Designing a minibinder for a bacterial cysteine dioxygenase

The surface our binder covers is a patch of strands and loops on cysteine dioxygenase from Solirubrobacterales, where leucines, prolines and a tryptophan lie among charged side chains. The binder is a helical protein of 88 residues. Every structure and binding outcome here is a computational estimate, and none has been measured.

Target sequence: MTELELEELVRELAEDRSKWEHLVRHSREQREYVELHRDDDVAVWLICWMDEHDTGFHDHDLSSGAVAVAEGAVAEDRLALGGPPVTRVAHAGESFHFTAADIHRVRHCGDAPAVTIHAYSPPLWRMGAYEILPGGELRRHSLSYAEELRPLS

Starting binder: MTREELEKALKEFDEIYKAKKEARIAILKLSKEERKKAKEKLDTALDDVIFLVYNMLKLLLENPGISEKAFDFQARVIADNMKKVPGF

Co-folded model of the target and the binder:
Amino acid sequence: MTELELEELVRELAEDRSKWEHLVRHSREQREYVELHRDDDVAVWLICWMDEHDTGFHDHDLSSGAVAVAEGAVAEDRLALGGPPVTRVAHAGESFHFTAADIHRVRHCGDAPAVTIHAYSPPLWRMGAYEILPGGELRRHSLSYAEELRPLS
Amino acid sequence: MTREELEKALKEFDEIYKAKKEARIAILKLSKEERKKAKEKLDTALDDVIFLVYNMLKLLLENPGISEKAFDFQARVIADNMKKVPGF
């Protein structure tokens, strides 16, 4: 599926509360994740945010993706070399997409808890986690998808 | 590296990245057992360097506001990482 098709999918799901509202669960310790759908072409996740929850900077290895905000707000930081990240805030009813290679960080913002719906095509296999060293040098480590999207204790 | 050299490198790494992406997508179409074996054969360390170089090239060349000093630093980091990739 294209990034635009993925974005349409998550927007439609976010607008239909009957598909997800009963699955919403928040924890101060970590983001909560629920898989809404999975097939060979696409995987869809519900993610619940609060407090200072933050993904860190990452890419999606093979997968393009899209995010729709169903409740509350999140910030997306896009990595920039030699300067601060470029930040946008997405509120309920808004959405964004990304290519597999794009490096971003998503973090909770605002006082109210947030709920987002994420779609990936193909389903996530691995992610690249990024570290920014003093002086601005960038490093990448490959991480297994199966462990990284689940809440870590 | 000059901007011209970085642009040439981006074209070369775009081809490498696309080939790597296609090969990995083909792995996902395998059976569970075949997929497990194919994943064990991946050179994750080399792939991390390739994906890093590709992303750095894109980010550096797409940043019109970067200072000359920051550009030169990041270009050097890119060049150093490219040396770890066979053929560069």

Replacements are always in the binder. Each design is built on and compared with the best design so far, initially the starting binder.

Problem. In helix 4, binder Phe73 rests on target Gly135 and Glu137, while Gln74 touches target Leu81 and hydrogen-bonds to the Gly136 backbone. What do F73K and Q74Y do together?

Solution. The predicted effect is neutral, and neither is kept. Lys73 hydrogen-bonds to the target's Gly135 backbone, and Tyr74 preserves both glutamine contacts, which may explain why little changes.

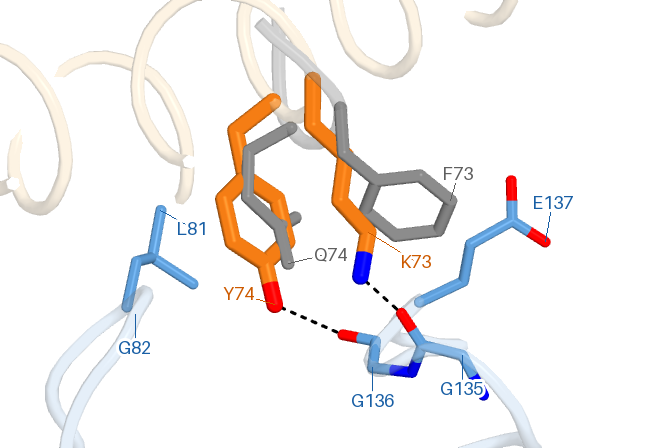
F73K and Q74Y near target Leu81 and Gly135 to Glu137, with old side chains gray, new ones orange and target residues blue. Each close-up shows one of several predicted models, with close polar atoms joined by dashes; some don't hold up in repeat predictions, and the text doesn't count them.

Problem. Binder Leu59, in helix 3, lies against target Leu79 and Leu81, and the binder's loop residue Ile66 meets target Gly82. How do L59H and I66E fare?

Solution. The pair comes out behind in the prediction and is dropped. Both new side chains only graze the target. Polar groups probably suit this greasy patch poorly, though we cannot separate their effects.

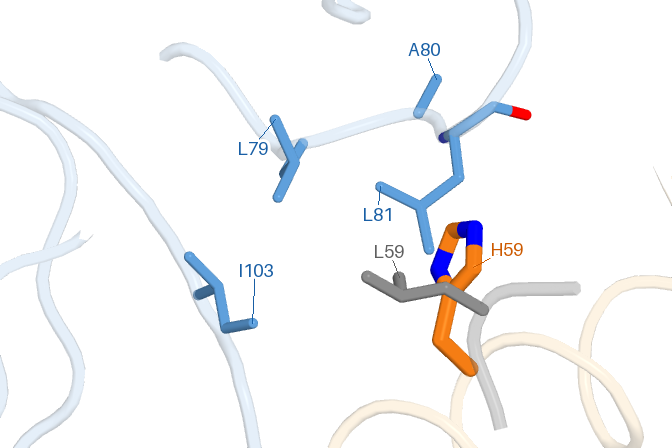
L59H beside target Leu79, Ala80, Leu81 and Ile103.

Problem. Suppose we only shorten the isoleucine over target Gly82, with I66V. What follows?

Solution. The modelled interaction is about the same, so Ile66 stays. Valine just brushes target Leu81 and Gly82, suggesting that close packing here contributes little.

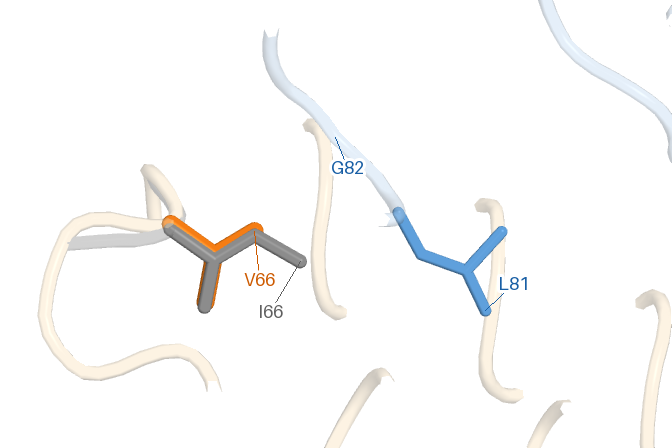
I66V beside target Leu81 and Gly82.

Problem. Binder Met56, in helix 3, contacts target Leu81 and Leu138. What happens with M56F?

Solution. The modelled interaction gets weaker, and methionine remains. The ring reaches both leucines, but other contacts disappear, including binder Asn55 against target Ile103. A rigid ring may fit less easily than a flexible chain.

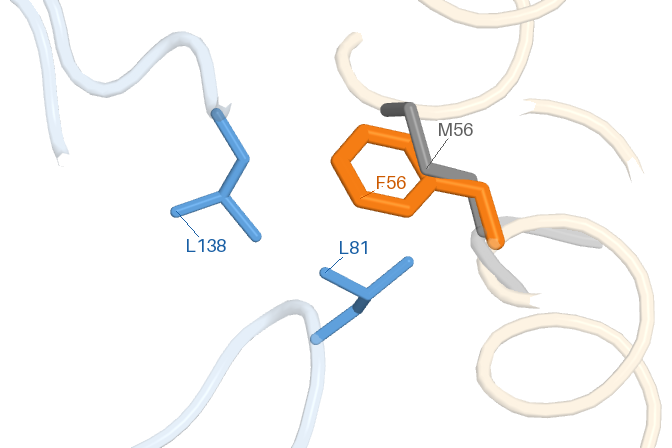
M56F with target Leu81 and Leu138.

Problem. In helix 4, binder Ala70 scarcely reaches target Gly82, while Phe73 lies on target Gly135 and Glu137. What would you expect from A70L with F73Q?

Solution. The design comes out level in the prediction and is set aside. Leu70 settles against target Gly82, while Gln73 makes no lasting contact. A gain may cancel a loss, or both may be unimportant.

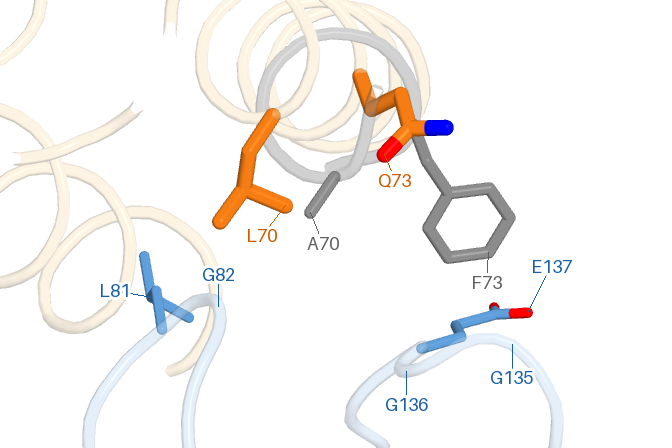
A70L and F73Q near target Gly82, Gly135 and Glu137.

Problem. Binder Leu60, in helix 3, only skims target Leu81. What does L60F bring?

Solution. The predicted effect is negative, so we retain leucine. Phe60 does press on target Leu81, but binder Leu52 loses target Arg140 and binder Phe73 loses target Glu137. The added bulk may shift how the binder sits.

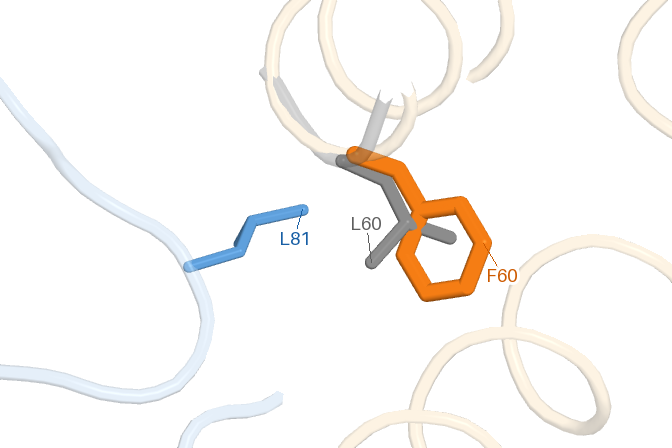
L60F next to target Leu81.

Problem. Two binder loop residues, Leu42 and Ile66, touch target Trp125 and Gly82 respectively. Where do L42M and I66L take us?

Solution. This design falls behind in the prediction, and neither replacement survives. Both new side chains keep the same partners, so the contacts do not explain the result.

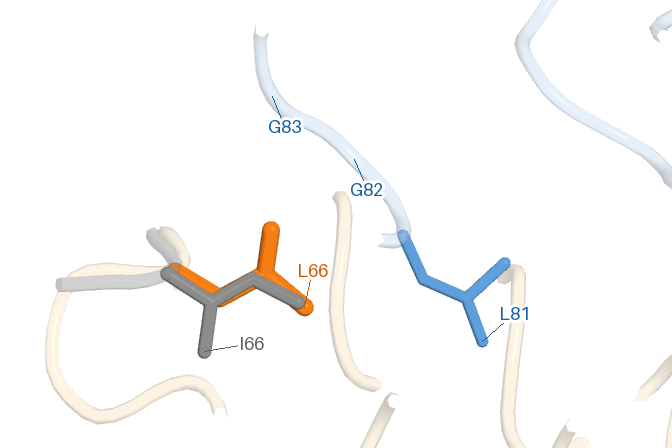
I66L near target Leu81, Gly82 and Gly83.

Problem. What if I66H puts a polar ring in place of the isoleucine at target Gly82?

Solution. We get a weaker modelled interaction and discard the replacement. His66 touches target Leu81 and hydrogen-bonds to its backbone, yet binder Met56 loses that leucine, and binder Leu52 loses target Arg139 and Arg140. The new bond may not repay the lost packing.

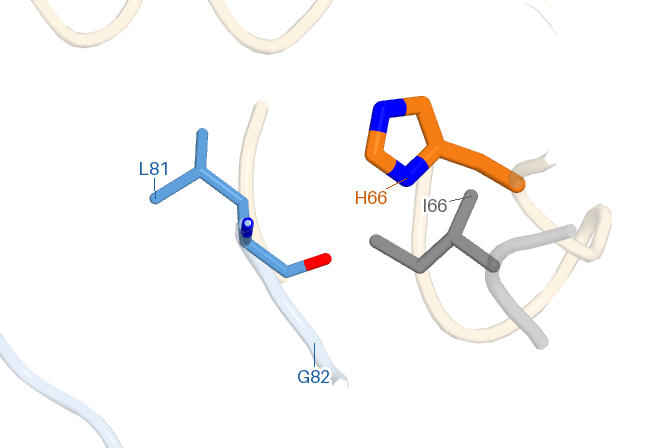
I66H with target Leu81 and Gly82.

Problem. Return to binder Leu60 and its faint contact with target Leu81. How does L60W do?

Solution. Tryptophan comes out behind in the prediction and is not kept. It leans on target Leu81, while binder Met56 loses both that residue and target Leu138. The large ring plausibly displaces its neighbour.

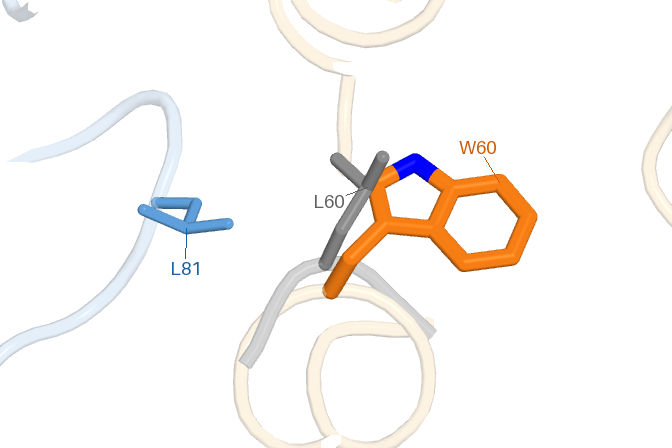
L60W next to target Leu81.

Problem. Binder Asp48, in helix 3, lies along target Arg140, His141 and Ser142, forming a salt bridge to the arginine and a hydrogen bond to the serine backbone. Binder Asn63, in a loop, bonds to the target's Leu81 backbone. What comes of D48Q with N63W?

Solution. The predicted effect is strongly negative, and both are rejected. Gln48 hydrogen-bonds to target Arg140 and Ser142 but has no charge for a salt bridge. Trp63 trades its backbone bond for contact with target Ala80. Either loss could be responsible.

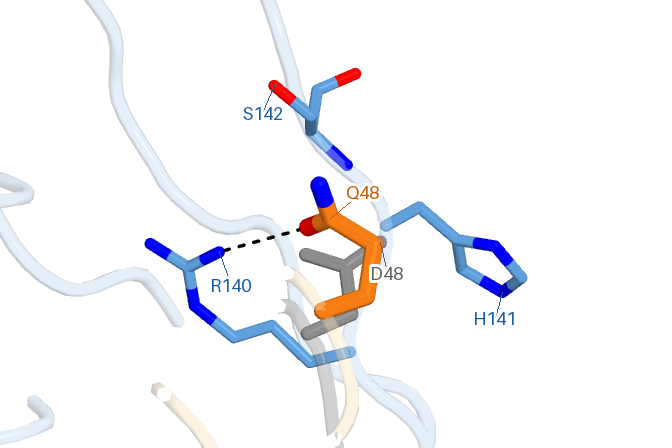
D48Q facing target Arg140, His141 and Ser142.

Problem. Binder Ile25, in helix 1, touches target Leu62, and binder Gln74 engages target Leu81 and the Gly136 backbone. What about I25L with Q74W?

Solution. The modelled interaction holds steady, and we keep the earlier residues. Leu25 adds contact with target Pro122, while Trp74 lies against target Leu81 and Leu138 without the hydrogen bond. Extra packing may offset that loss.

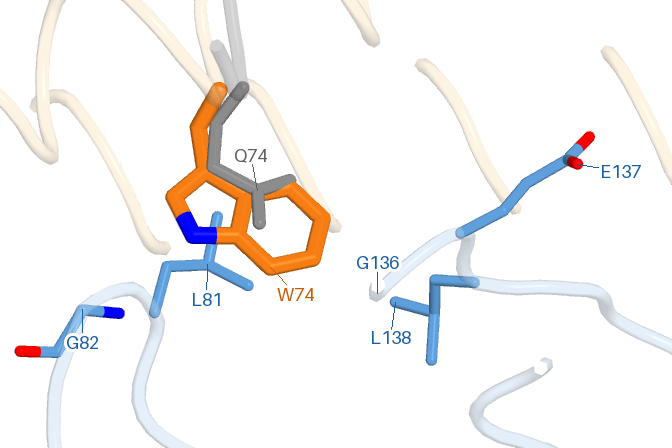
Q74W near target Leu81, Gly136 and Leu138.

Problem. Binder Asp48 pairs with target Arg140, and binder Val77, in helix 4, touches target Glu137. What happens with two lysines, D48K and V77K?

Solution. The modelled interaction weakens, so neither goes forward. Lys77 gains a salt bridge to target Glu137, but Lys48 retains only contact with target Ser142. Both designs that remove Asp48 suffer, hinting that its charge matters, although neither isolates it.

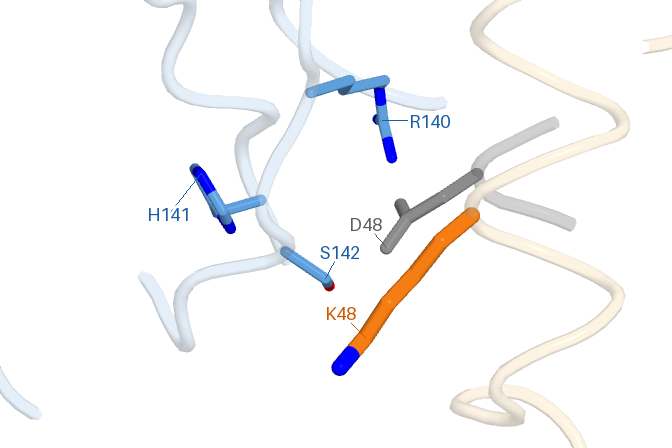
D48K facing target Arg140, His141 and Ser142.

Problem. L60Y offers a ring with a hydroxyl where leucine grazes target Leu81. What is your guess?

Solution. The predicted effect is negative, and Leu60 stays. Tyr60 contacts target Leu81, while binder Leu52 gains target Tyr130 and loses target Arg140. With phenylalanine and tryptophan also behind, aromatic bulk is the likely trouble.

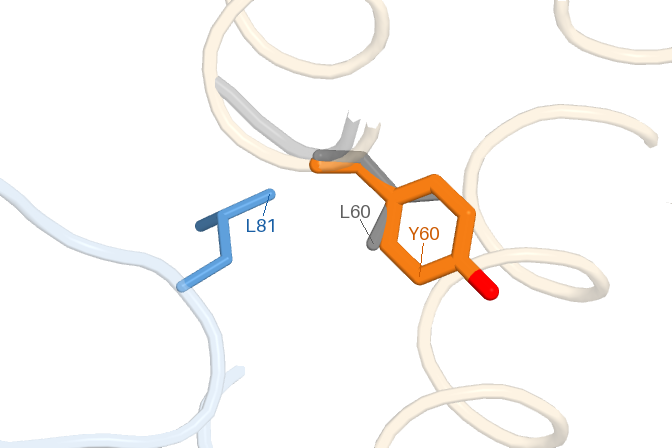
L60Y next to target Leu81.

Problem. Binder Leu60 and Ala70 make only glancing contact with target Leu81 and Gly82 respectively. How do L60F and A70L behave in combination?

Solution. They come out far behind in the prediction and are dropped. Each now rests on its partner, but binder Met56 loses target Leu138 and binder Ile66 loses target Gly82. Since L60F alone costs less and A70L is tolerated alongside F73Q, enlarging both may crowd this target loop.

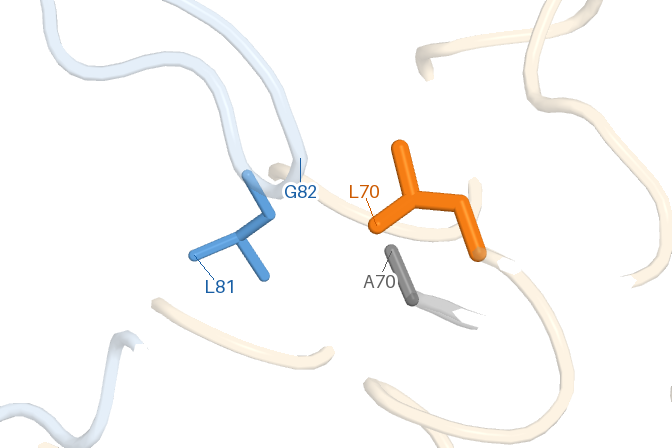
A70L beside target Leu81 and Gly82.

Problem. Binder Ile27, in helix 1, has no persistent contact with the target. Does I27V matter?

Solution. The prediction is essentially unchanged, and isoleucine remains. Valine also stays clear of the target, which probably accounts for the tie.

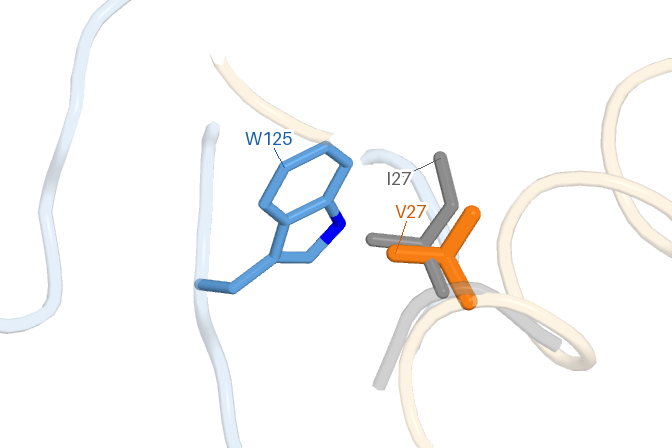
I27V shown with target Trp125.

Problem. Binder Thr44, in helix 3, lightly brushes target Arg126 and Ser142, while binder Val77 sits on target Glu137. What do T44L and V77I change?

Solution. Their predicted effect is neutral, so we pass over them. Leu44 hardly reaches target Arg126, and Ile77 keeps valine's partner. The extra carbon apparently finds little to cover.

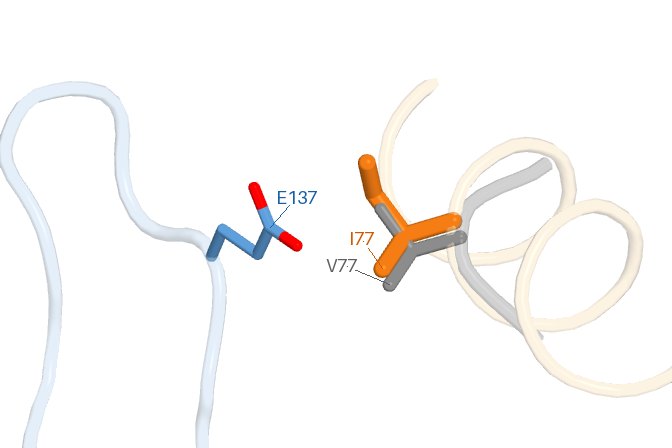
V77I beside target Glu137.

Problem. Binder Arg24, in helix 1, forms a salt bridge with target Asp61, touches target Leu62 and Trp125, and lies near the target's like-charged Arg126. How does R24Y fare?

Solution. The modelled interaction gets stronger, and this becomes the best design so far. Tyr24 nestles against target Leu62, Pro122 and Trp125 and hydrogen-bonds to the Pro123 backbone. Binder Asp47 now reaches target Arg126. Ring packing, the new bond and relief of repulsion probably outweigh the lost salt bridge and the contacts shed by binder Lys21 and Leu28.

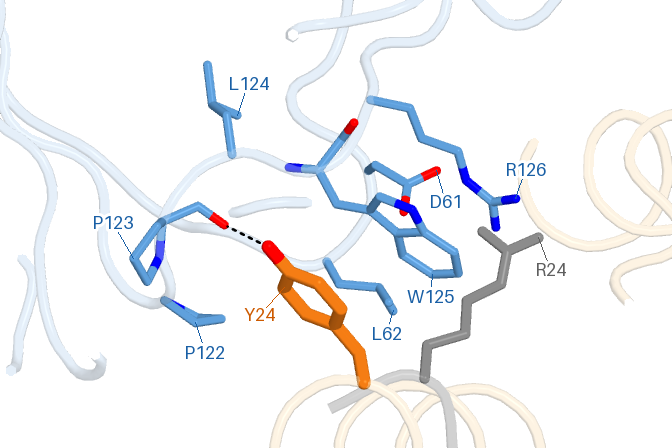
R24Y among target Asp61, Leu62, Pro122, Pro123, Trp125 and Arg126.

Problem. With Tyr24 in place, binder Tyr17, in helix 1, touches target Leu62 and Ala100 and bonds to the Leu62 backbone. Binder Leu59 now contacts target Leu81 and Ile103. What follows from Y17H with L59I?

Solution. The pair comes out ahead in the prediction, and both are kept. His17 retains only the packing against target Leu62, while Ile59 adds target Ala80 to leucine's partners. Isoleucine's branching may fit this patch better, but we cannot credit either replacement alone.

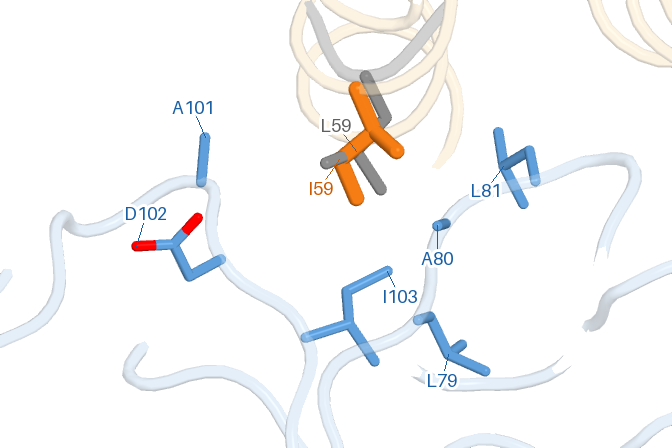
L59I near target Ala80, Leu81 and Ile103.

The best design overall carries Y17H, R24Y and L59I. It comes out far ahead of the starting binder in the prediction, and its interface is modelled with confidence.

Final binder: MTREELEKALKEFDEIHKAKKEAYIAILKLSKEERKKAKEKLDTALDDVIFLVYNMLKILLENPGISEKAFDFQARVIADNMKKVPGF

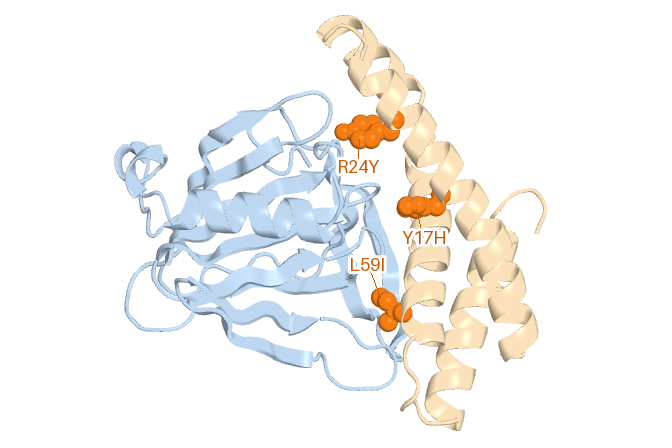
The final complex, with the target pale blue, the binder pale orange and the side chains from Y17H, R24Y and L59I as orange spheres.

So what does this target want from a binder? The predictions favor tyrosine at binder position 24, where an uncharged ring can cover target Leu62, Pro122 and Trp125 and bond to the nearby backbone. Around target Leu81 and Leu138, they favor nonaromatic hydrophobic side chains in helix 3: Met56, Leu60 and Ile59, the last tested only together with His17. They also support keeping binder Asp48 opposite target Arg140 and binder Asn63 at the target's Leu81 backbone, though that evidence comes from paired replacements.

The predictions argue against aromatic rings at binder positions 56 and 60, against histidine at 66, and especially against enlarging 60 and 70 together. Positions 73 and 74 appear tolerant of varied side chains. Near target Leu81, the favored side chains are those that fit while leaving their neighbours' contacts intact.